Client: A cysteine sits on one of the strands at this site, among nonpolar and charged neighbours. The target is the DUF503 domain-containing protein from an Acidobacteriota bacterium: MNIGLLTLEIFLPNSHSLKEKRFVMRSLKDRLRKFNISIAECDHQELWQRSTMGIVSICSDHQVLEKTLNAVVEESEKILNGSLSNYQIEYL

The starting minibinder has 87 residues: DDDDKEEIKAGARQLHRFLRTLVRRRRRRRRRKDDDDDDDDDDDDDDDEDFKEFVRRALSQLIEYIEEQGDPELLEEVEEWFEELVS

How do they meet?

Consultant: The binder's first helix lays Leu15, Phe18 and Leu22 against target Val56, Leu5 and Cys42. Its second helix sets Phe54 on the strands and acidic residues near target Arg22, Arg26 and Lys29. All structures and binding changes here are computed, reflecting how a structure prediction model rates each variant's interface, and none is measured.

Client: What does p.Gln14Glu/p.Asp46Glu do?

Consultant: Predicted affinity increases, and this becomes the working design. In the first helix, Glu14 touches target Leu92 as glutamine did. In the second, Glu46 gives up the salt bridge to target Arg26, while binder Tyr65 gains a hydrogen bond to target Asn2. The mutated residues' own contacts don't explain the gain.

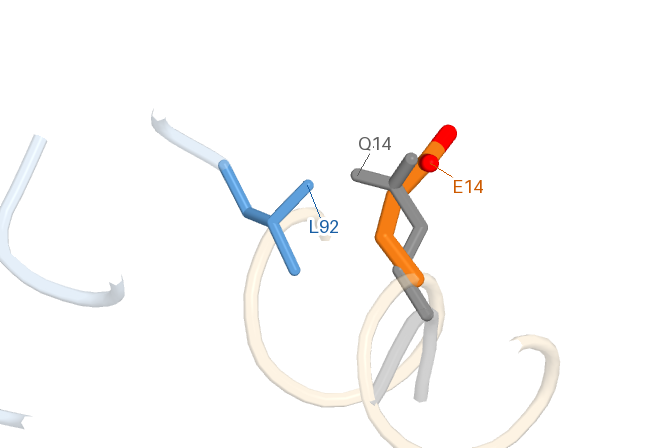
Close-up of p.Gln14Glu beside target Leu92, with the old side chain gray, the new one orange and target residues blue. Only one of the repeated predictions is pictured each time, with dashes for its possible hydrogen bonds; a bond that most other predictions lack is treated as absent in the text.

Client: And p.Glu14Asp/p.Asp44Glu on that background?

Consultant: Predicted affinity falls sharply. Asp14 still reaches target Leu92, but Glu44 loses the salt bridge to target Arg22, and binder Tyr65 leaves target Asn2. With charge conserved, side-chain length may matter.

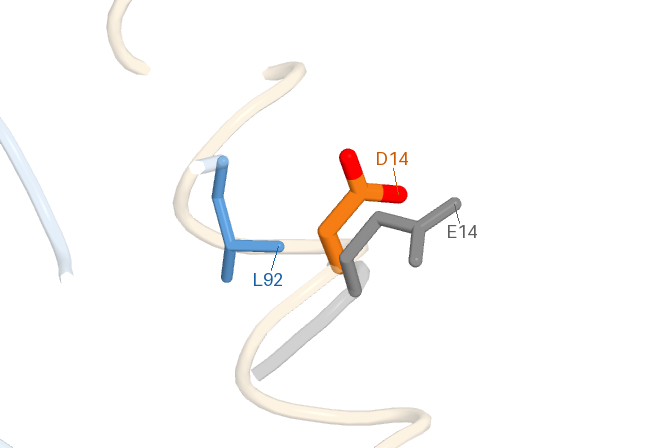
Close-up of p.Glu14Asp beside target Leu92.

Client: How does p.Asp47Ser/p.Phe54Ser fare?

Consultant: It comes out far behind in the prediction, with no reliable placement of the binder. Asp47 sat near the like-charged target Glu41, while Phe54 covered target Ser38, Ile39, Ala40 and Val56. Serine is probably too small and polar to replace that ring.

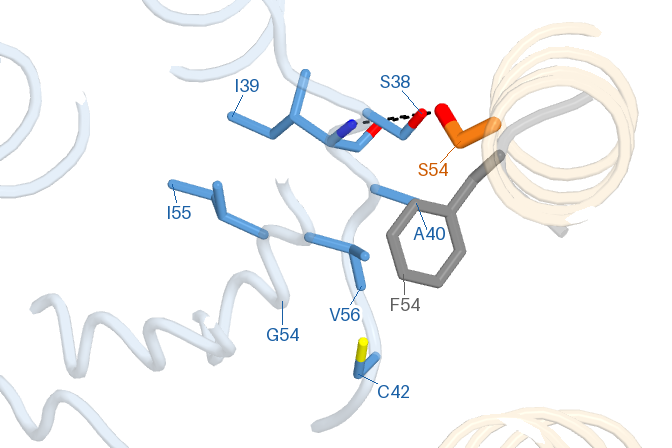
Close-up of p.Phe54Ser with target Ser38, Ile39, Ala40 and Val56.

Client: What about p.Leu22Tyr/p.Phe54His?

Consultant: The modelled interface deteriorates greatly. Tyr22 stays on target Cys42, and His54 keeps phenylalanine's neighbours, adding hydrogen bonds to target Ser38 and the Ile39 backbone. But binder Ala58 and Leu62 lose target Val56 and Ile58, suggesting that the extra polar bonds don't compensate for looser nonpolar packing.

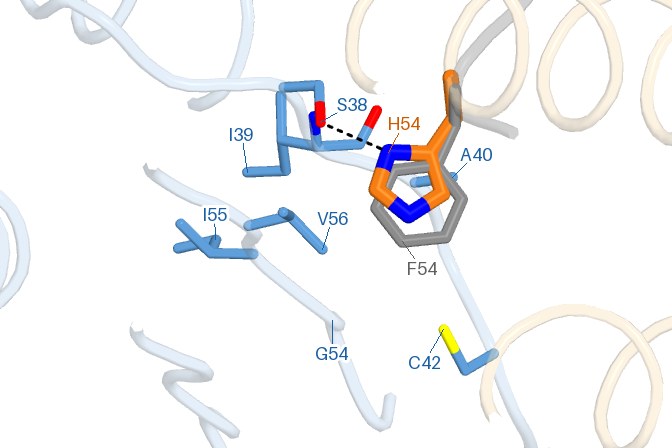
Close-up of p.Phe54His with target Ser38, Ile39, Ala40 and Val56.

Client: Where does p.Leu15Val/p.Arg29Asp land?

Consultant: Far behind in the prediction. The shorter Val15 touches target Ile3 instead of Val56. Further along that helix, Asp29 trades arginine's hydrogen bond to target Gln45 for a place near target Asp43 and Glu46, which likely repel it.

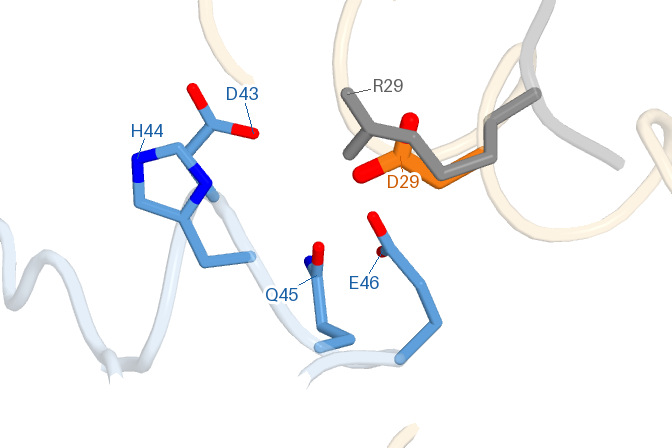
Close-up of p.Arg29Asp with target Asp43, Gln45 and Glu46.

Client: And p.Leu22Phe/p.Asp47Arg?

Consultant: That pair is predicted to diminish binding substantially. Phe22 retains target Cys42. Arg47 hydrogen-bonds to the backbone of target Gln45, but approaches target Arg22, exchanging one like-charge neighbour for another. Binder Ala58 also loses target Val56, so the disturbance spreads along the helix.

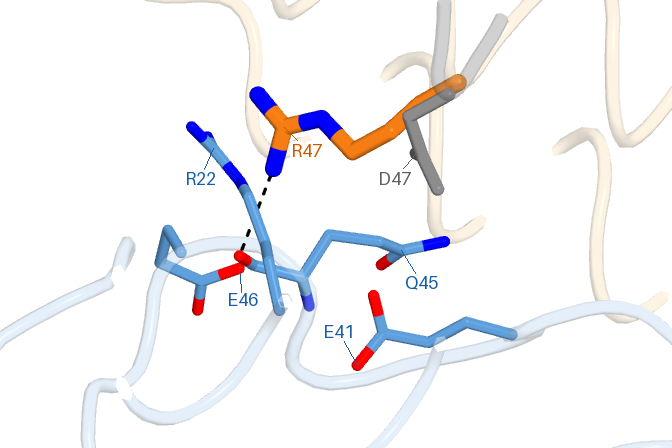
Close-up of p.Asp47Arg with target Arg22, Glu41 and Gln45.

Client: What happens with p.Gly11Tyr/p.Tyr65Leu?

Consultant: Predicted affinity decreases steeply. Gly11 only grazed target Ile3 and Leu92, whereas tyrosine meets target Met1. Leu65 also turns to Met1, abandoning target Asn2, Ile58 and Ser60. Binder Leu15 and Leu62 lose their partners too, perhaps because the bulk at 11 props the helices away.

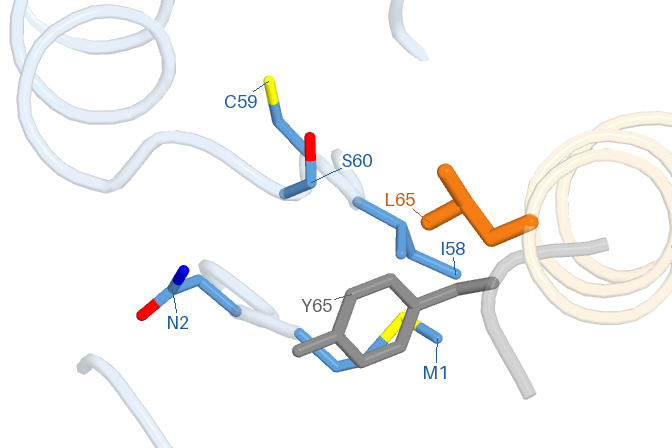
Close-up of p.Tyr65Leu with target Met1, Asn2, Ile58 and Ser60.

Client: How about p.Gly11Val/p.Arg25Tyr?

Consultant: The modelled interface deteriorates severely, and the binder's position becomes uncertain. Tyrosine lacks the charge for Arg25's salt bridge to target Asp43, and valine adds branching where glycine had no side chain. Either could be responsible.

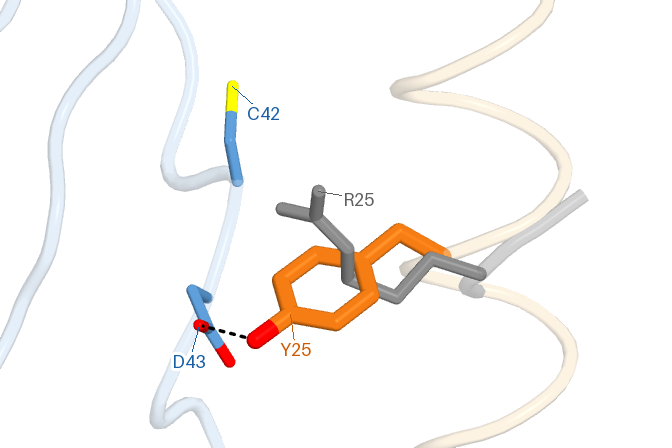
Close-up of p.Arg25Tyr with target Cys42 and Asp43.

Client: What of p.Leu15Met/p.Arg29Lys?

Consultant: Predicted affinity falls a long way. Lys29 replaces the hydrogen bond to target Gln45 with salt bridges to target Asp43 and Glu46. However, Met15 moves from target Val56 to Ile3 and Ile58, and binder Ala58 and Leu62 lose their usual partners. Leucine's shape may fit this nonpolar patch better.

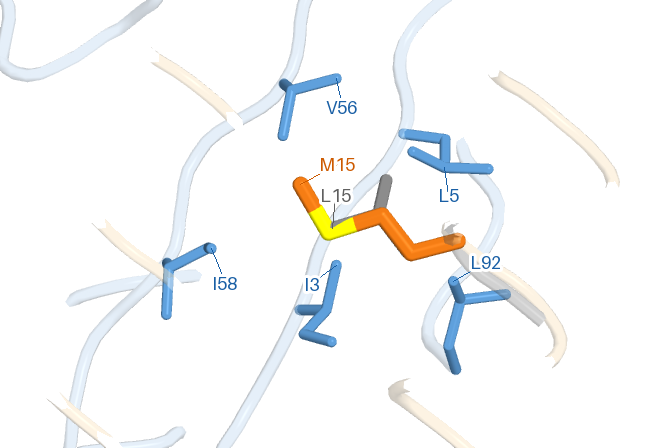
Close-up of p.Leu15Met with target Ile3, Val56 and Ile58.

Client: And p.Arg29Tyr/p.Tyr65Glu?

Consultant: Predicted affinity is essentially unchanged, so the working design stays. Tyr29 rests against target Gln45 and Glu46 without arginine's hydrogen bond. Glu65 loses target Asn2 but keeps Ile58 and Ser60 and adds Met1. Neither original hydrogen bond appears indispensable, though gains and losses could be cancelling.

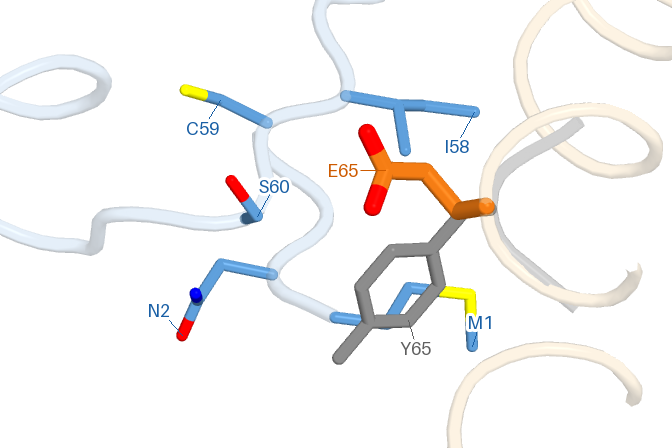
Close-up of p.Tyr65Glu with target Met1, Asn2, Ile58 and Ser60.

Client: What does p.Ala12Arg/p.Arg25Lys give?

Consultant: A large decrease in predicted affinity, with no trustworthy binding arrangement. Ala12 just brushed target Ile3, where arginine may be too large. Lys25 keeps its charge but lacks arginine's reach and forked tip for engaging target Asp43. Their effects can't be separated.

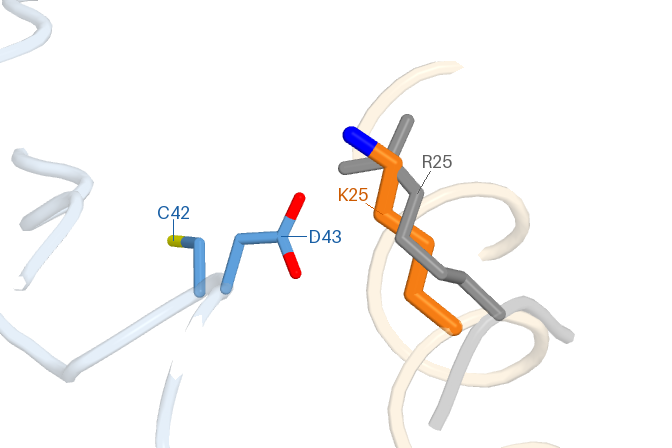
Close-up of p.Arg25Lys with target Cys42 and Asp43.

Client: And p.Ala12Gly/p.Asp44Lys?

Consultant: This variant comes out far behind in the prediction. Gly12 makes only faint contact, as alanine did, and may loosen the helix. Lys44 removes the salt bridge to target Arg22 and scarcely touches it, as might be expected of two positive side chains.

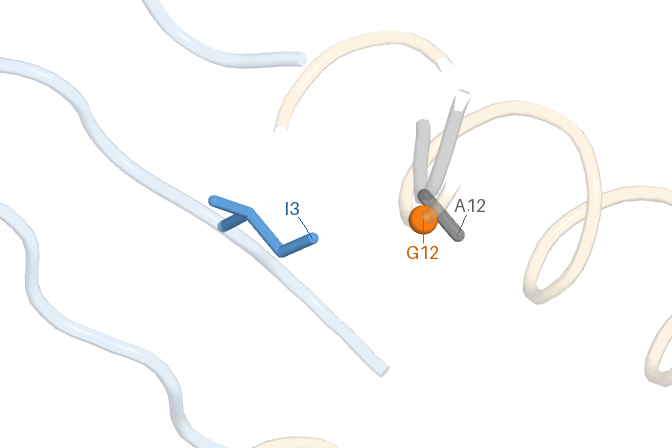
Close-up of p.Ala12Gly beside target Ile3.

Client: How does p.Glu14Trp/p.Asp47Asn compare?

Consultant: It is predicted to diminish binding greatly. Trp14 adds target Leu5 to its Leu92 contact, and Asn47 hydrogen-bonds to target Glu41, removing a like-charge pairing. Both look attractive locally, but binder Leu62 and Tyr65 shift toward target Met1, losing Ile58 and Asn2 respectively. That rearrangement may outweigh them.

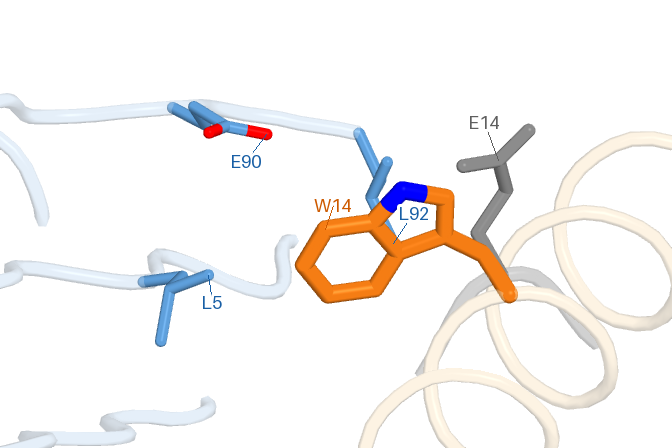
Close-up of p.Glu14Trp with target Leu5, Glu90 and Leu92.

Client: What about p.Asp47Glu/p.Gln61Asp?

Consultant: The modelled interface improves, making this the working design. Glu47 remains near target Glu41, but the longer side chain touches target Arg22 and forms a salt bridge with Lys29. Asp61 keeps target Ile58 and drops the hydrogen bond to Asn36, which binder Arg57 takes up. Binder Phe54 also gains target Cys42. Both mutations may contribute.

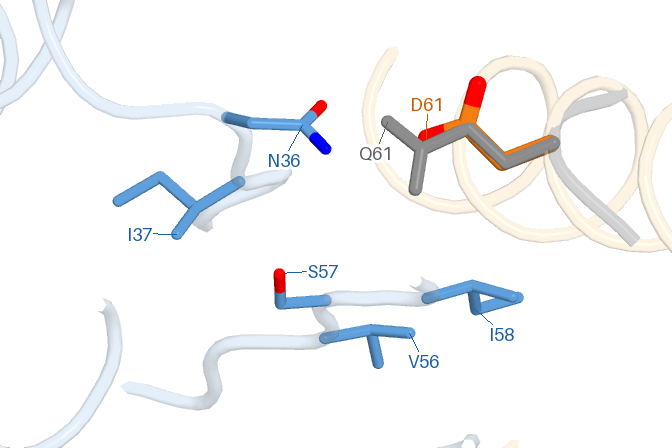
Close-up of p.Gln61Asp with target Asn36 and Ile58.

Client: From there, what does p.Ile8Ser/p.Gly11Lys do?

Consultant: Predicted affinity decreases. Ser8, like isoleucine, contributes little contact. Lys11 reaches target Met1 and Leu92, hydrogen-bonding to the Met1 backbone, but the newly gained links to target Lys29, Cys42 and Asn36 disappear. Filling the space at 11 may shift the binder.

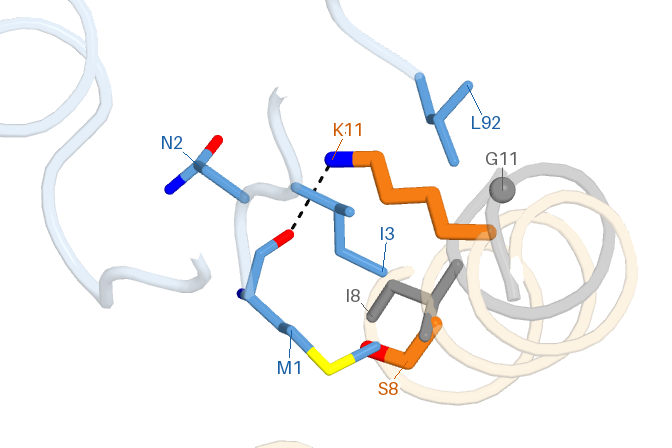
Close-up of p.Ile8Ser/p.Gly11Lys with target Met1, Ile3 and Leu92.

Client: And p.Leu22Tyr/p.Arg26Gln?

Consultant: It comes out behind in the prediction. Tyr22 keeps target Cys42, and Gln26, like arginine, only skims target Glu41 and Gln45. Binder Glu47 switches its salt bridge from target Lys29 to Arg22. Losing a positive charge near Glu41 could hurt, as could the ring at 22.

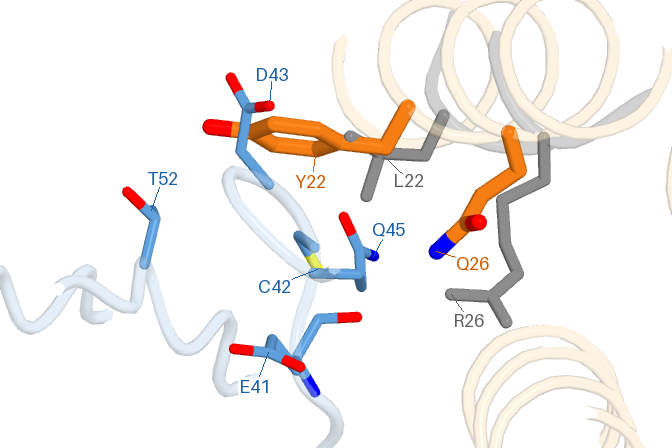
Close-up of p.Leu22Tyr/p.Arg26Gln with target Glu41, Cys42 and Gln45.

Client: How does p.Asp43Asn/p.Glu47Val turn out?

Consultant: Predicted affinity falls. Both binder positions still touch target Arg22, but Val47 cannot form the salt bridge to target Lys29. Removing two negative charges probably weakens attraction to this basic helix.

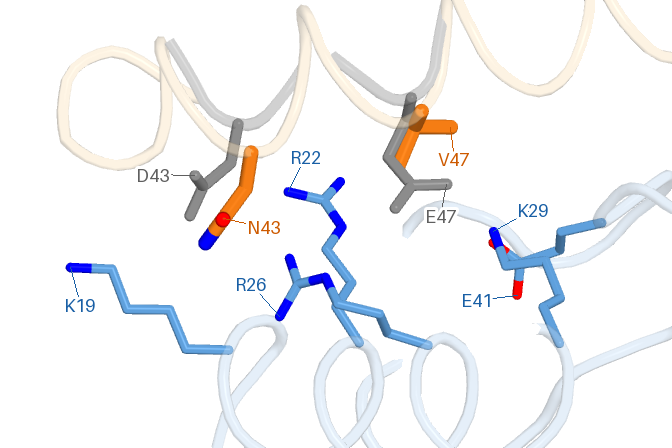
Close-up of p.Asp43Asn/p.Glu47Val with target Arg22, Arg26 and Lys29.

Client: And p.Glu14Gln/p.Glu46Gln?

Consultant: Predicted affinity holds about level, and the working design stands. Gln14 keeps target Leu92 without the like-charge pairing with target Glu90. Gln46 loses the salt bridge to target Arg26 that Glu46 makes in this background. The effects may offset, or both may be small.

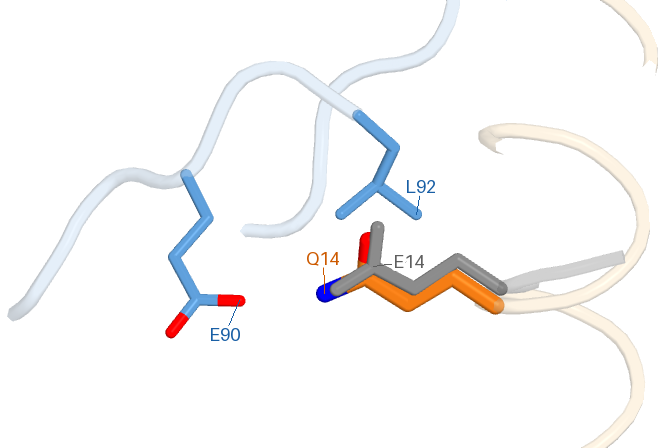
Close-up of p.Glu14Gln with target Glu90 and Leu92.

Client: Which design is best overall?

Consultant: The one carrying p.Gln14Glu/p.Asp46Glu/p.Asp47Glu/p.Gln61Asp. It has a confidently modelled interface and comes out far ahead of the start in the prediction. Its sequence is: DDDDKEEIKAGARELHRFLRTLVRRRRRRRRRKDDDDDDDDDDDDEEDEDFKEFVRRALSDLIEYIEEQGDPELLEEVEEWFEELVS

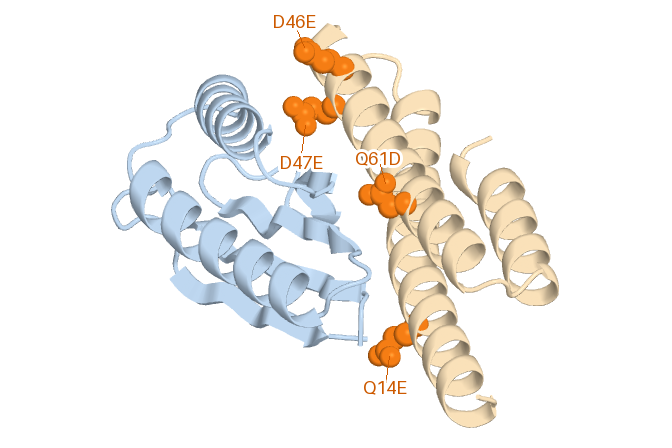
The whole final complex, target pale blue and binder pale orange, with side chains that differ from the start as orange spheres.

Client: What does this target want from a binder?

Consultant: Since mutations come in pairs, single-position lessons are inferences. The predictions favor nonpolar coverage of the target's strands: binder Phe54 across Ser38 to Cys42 and Val56, Leu15 and Ala58 on Val56, Phe18 on Leu5, Leu22 on Cys42, and Leu62 on Ile58. They favor binder Asp44, Glu47 and Asp50 facing the target's basic helix, and binder Arg25 pairing with target Asp43. Binder position 14 accepts glutamate or glutamine, and 29 and 65 allow some variation.

They disfavor bulk at binder position 11, replacements for Ala12 or Leu15, rings at 22, polar residues at 54, and positive charge at 44 or 47. Above all, they favor preserving the nonpolar fit, because new hydrogen bonds and salt bridges repeatedly fail to make up for disturbing it.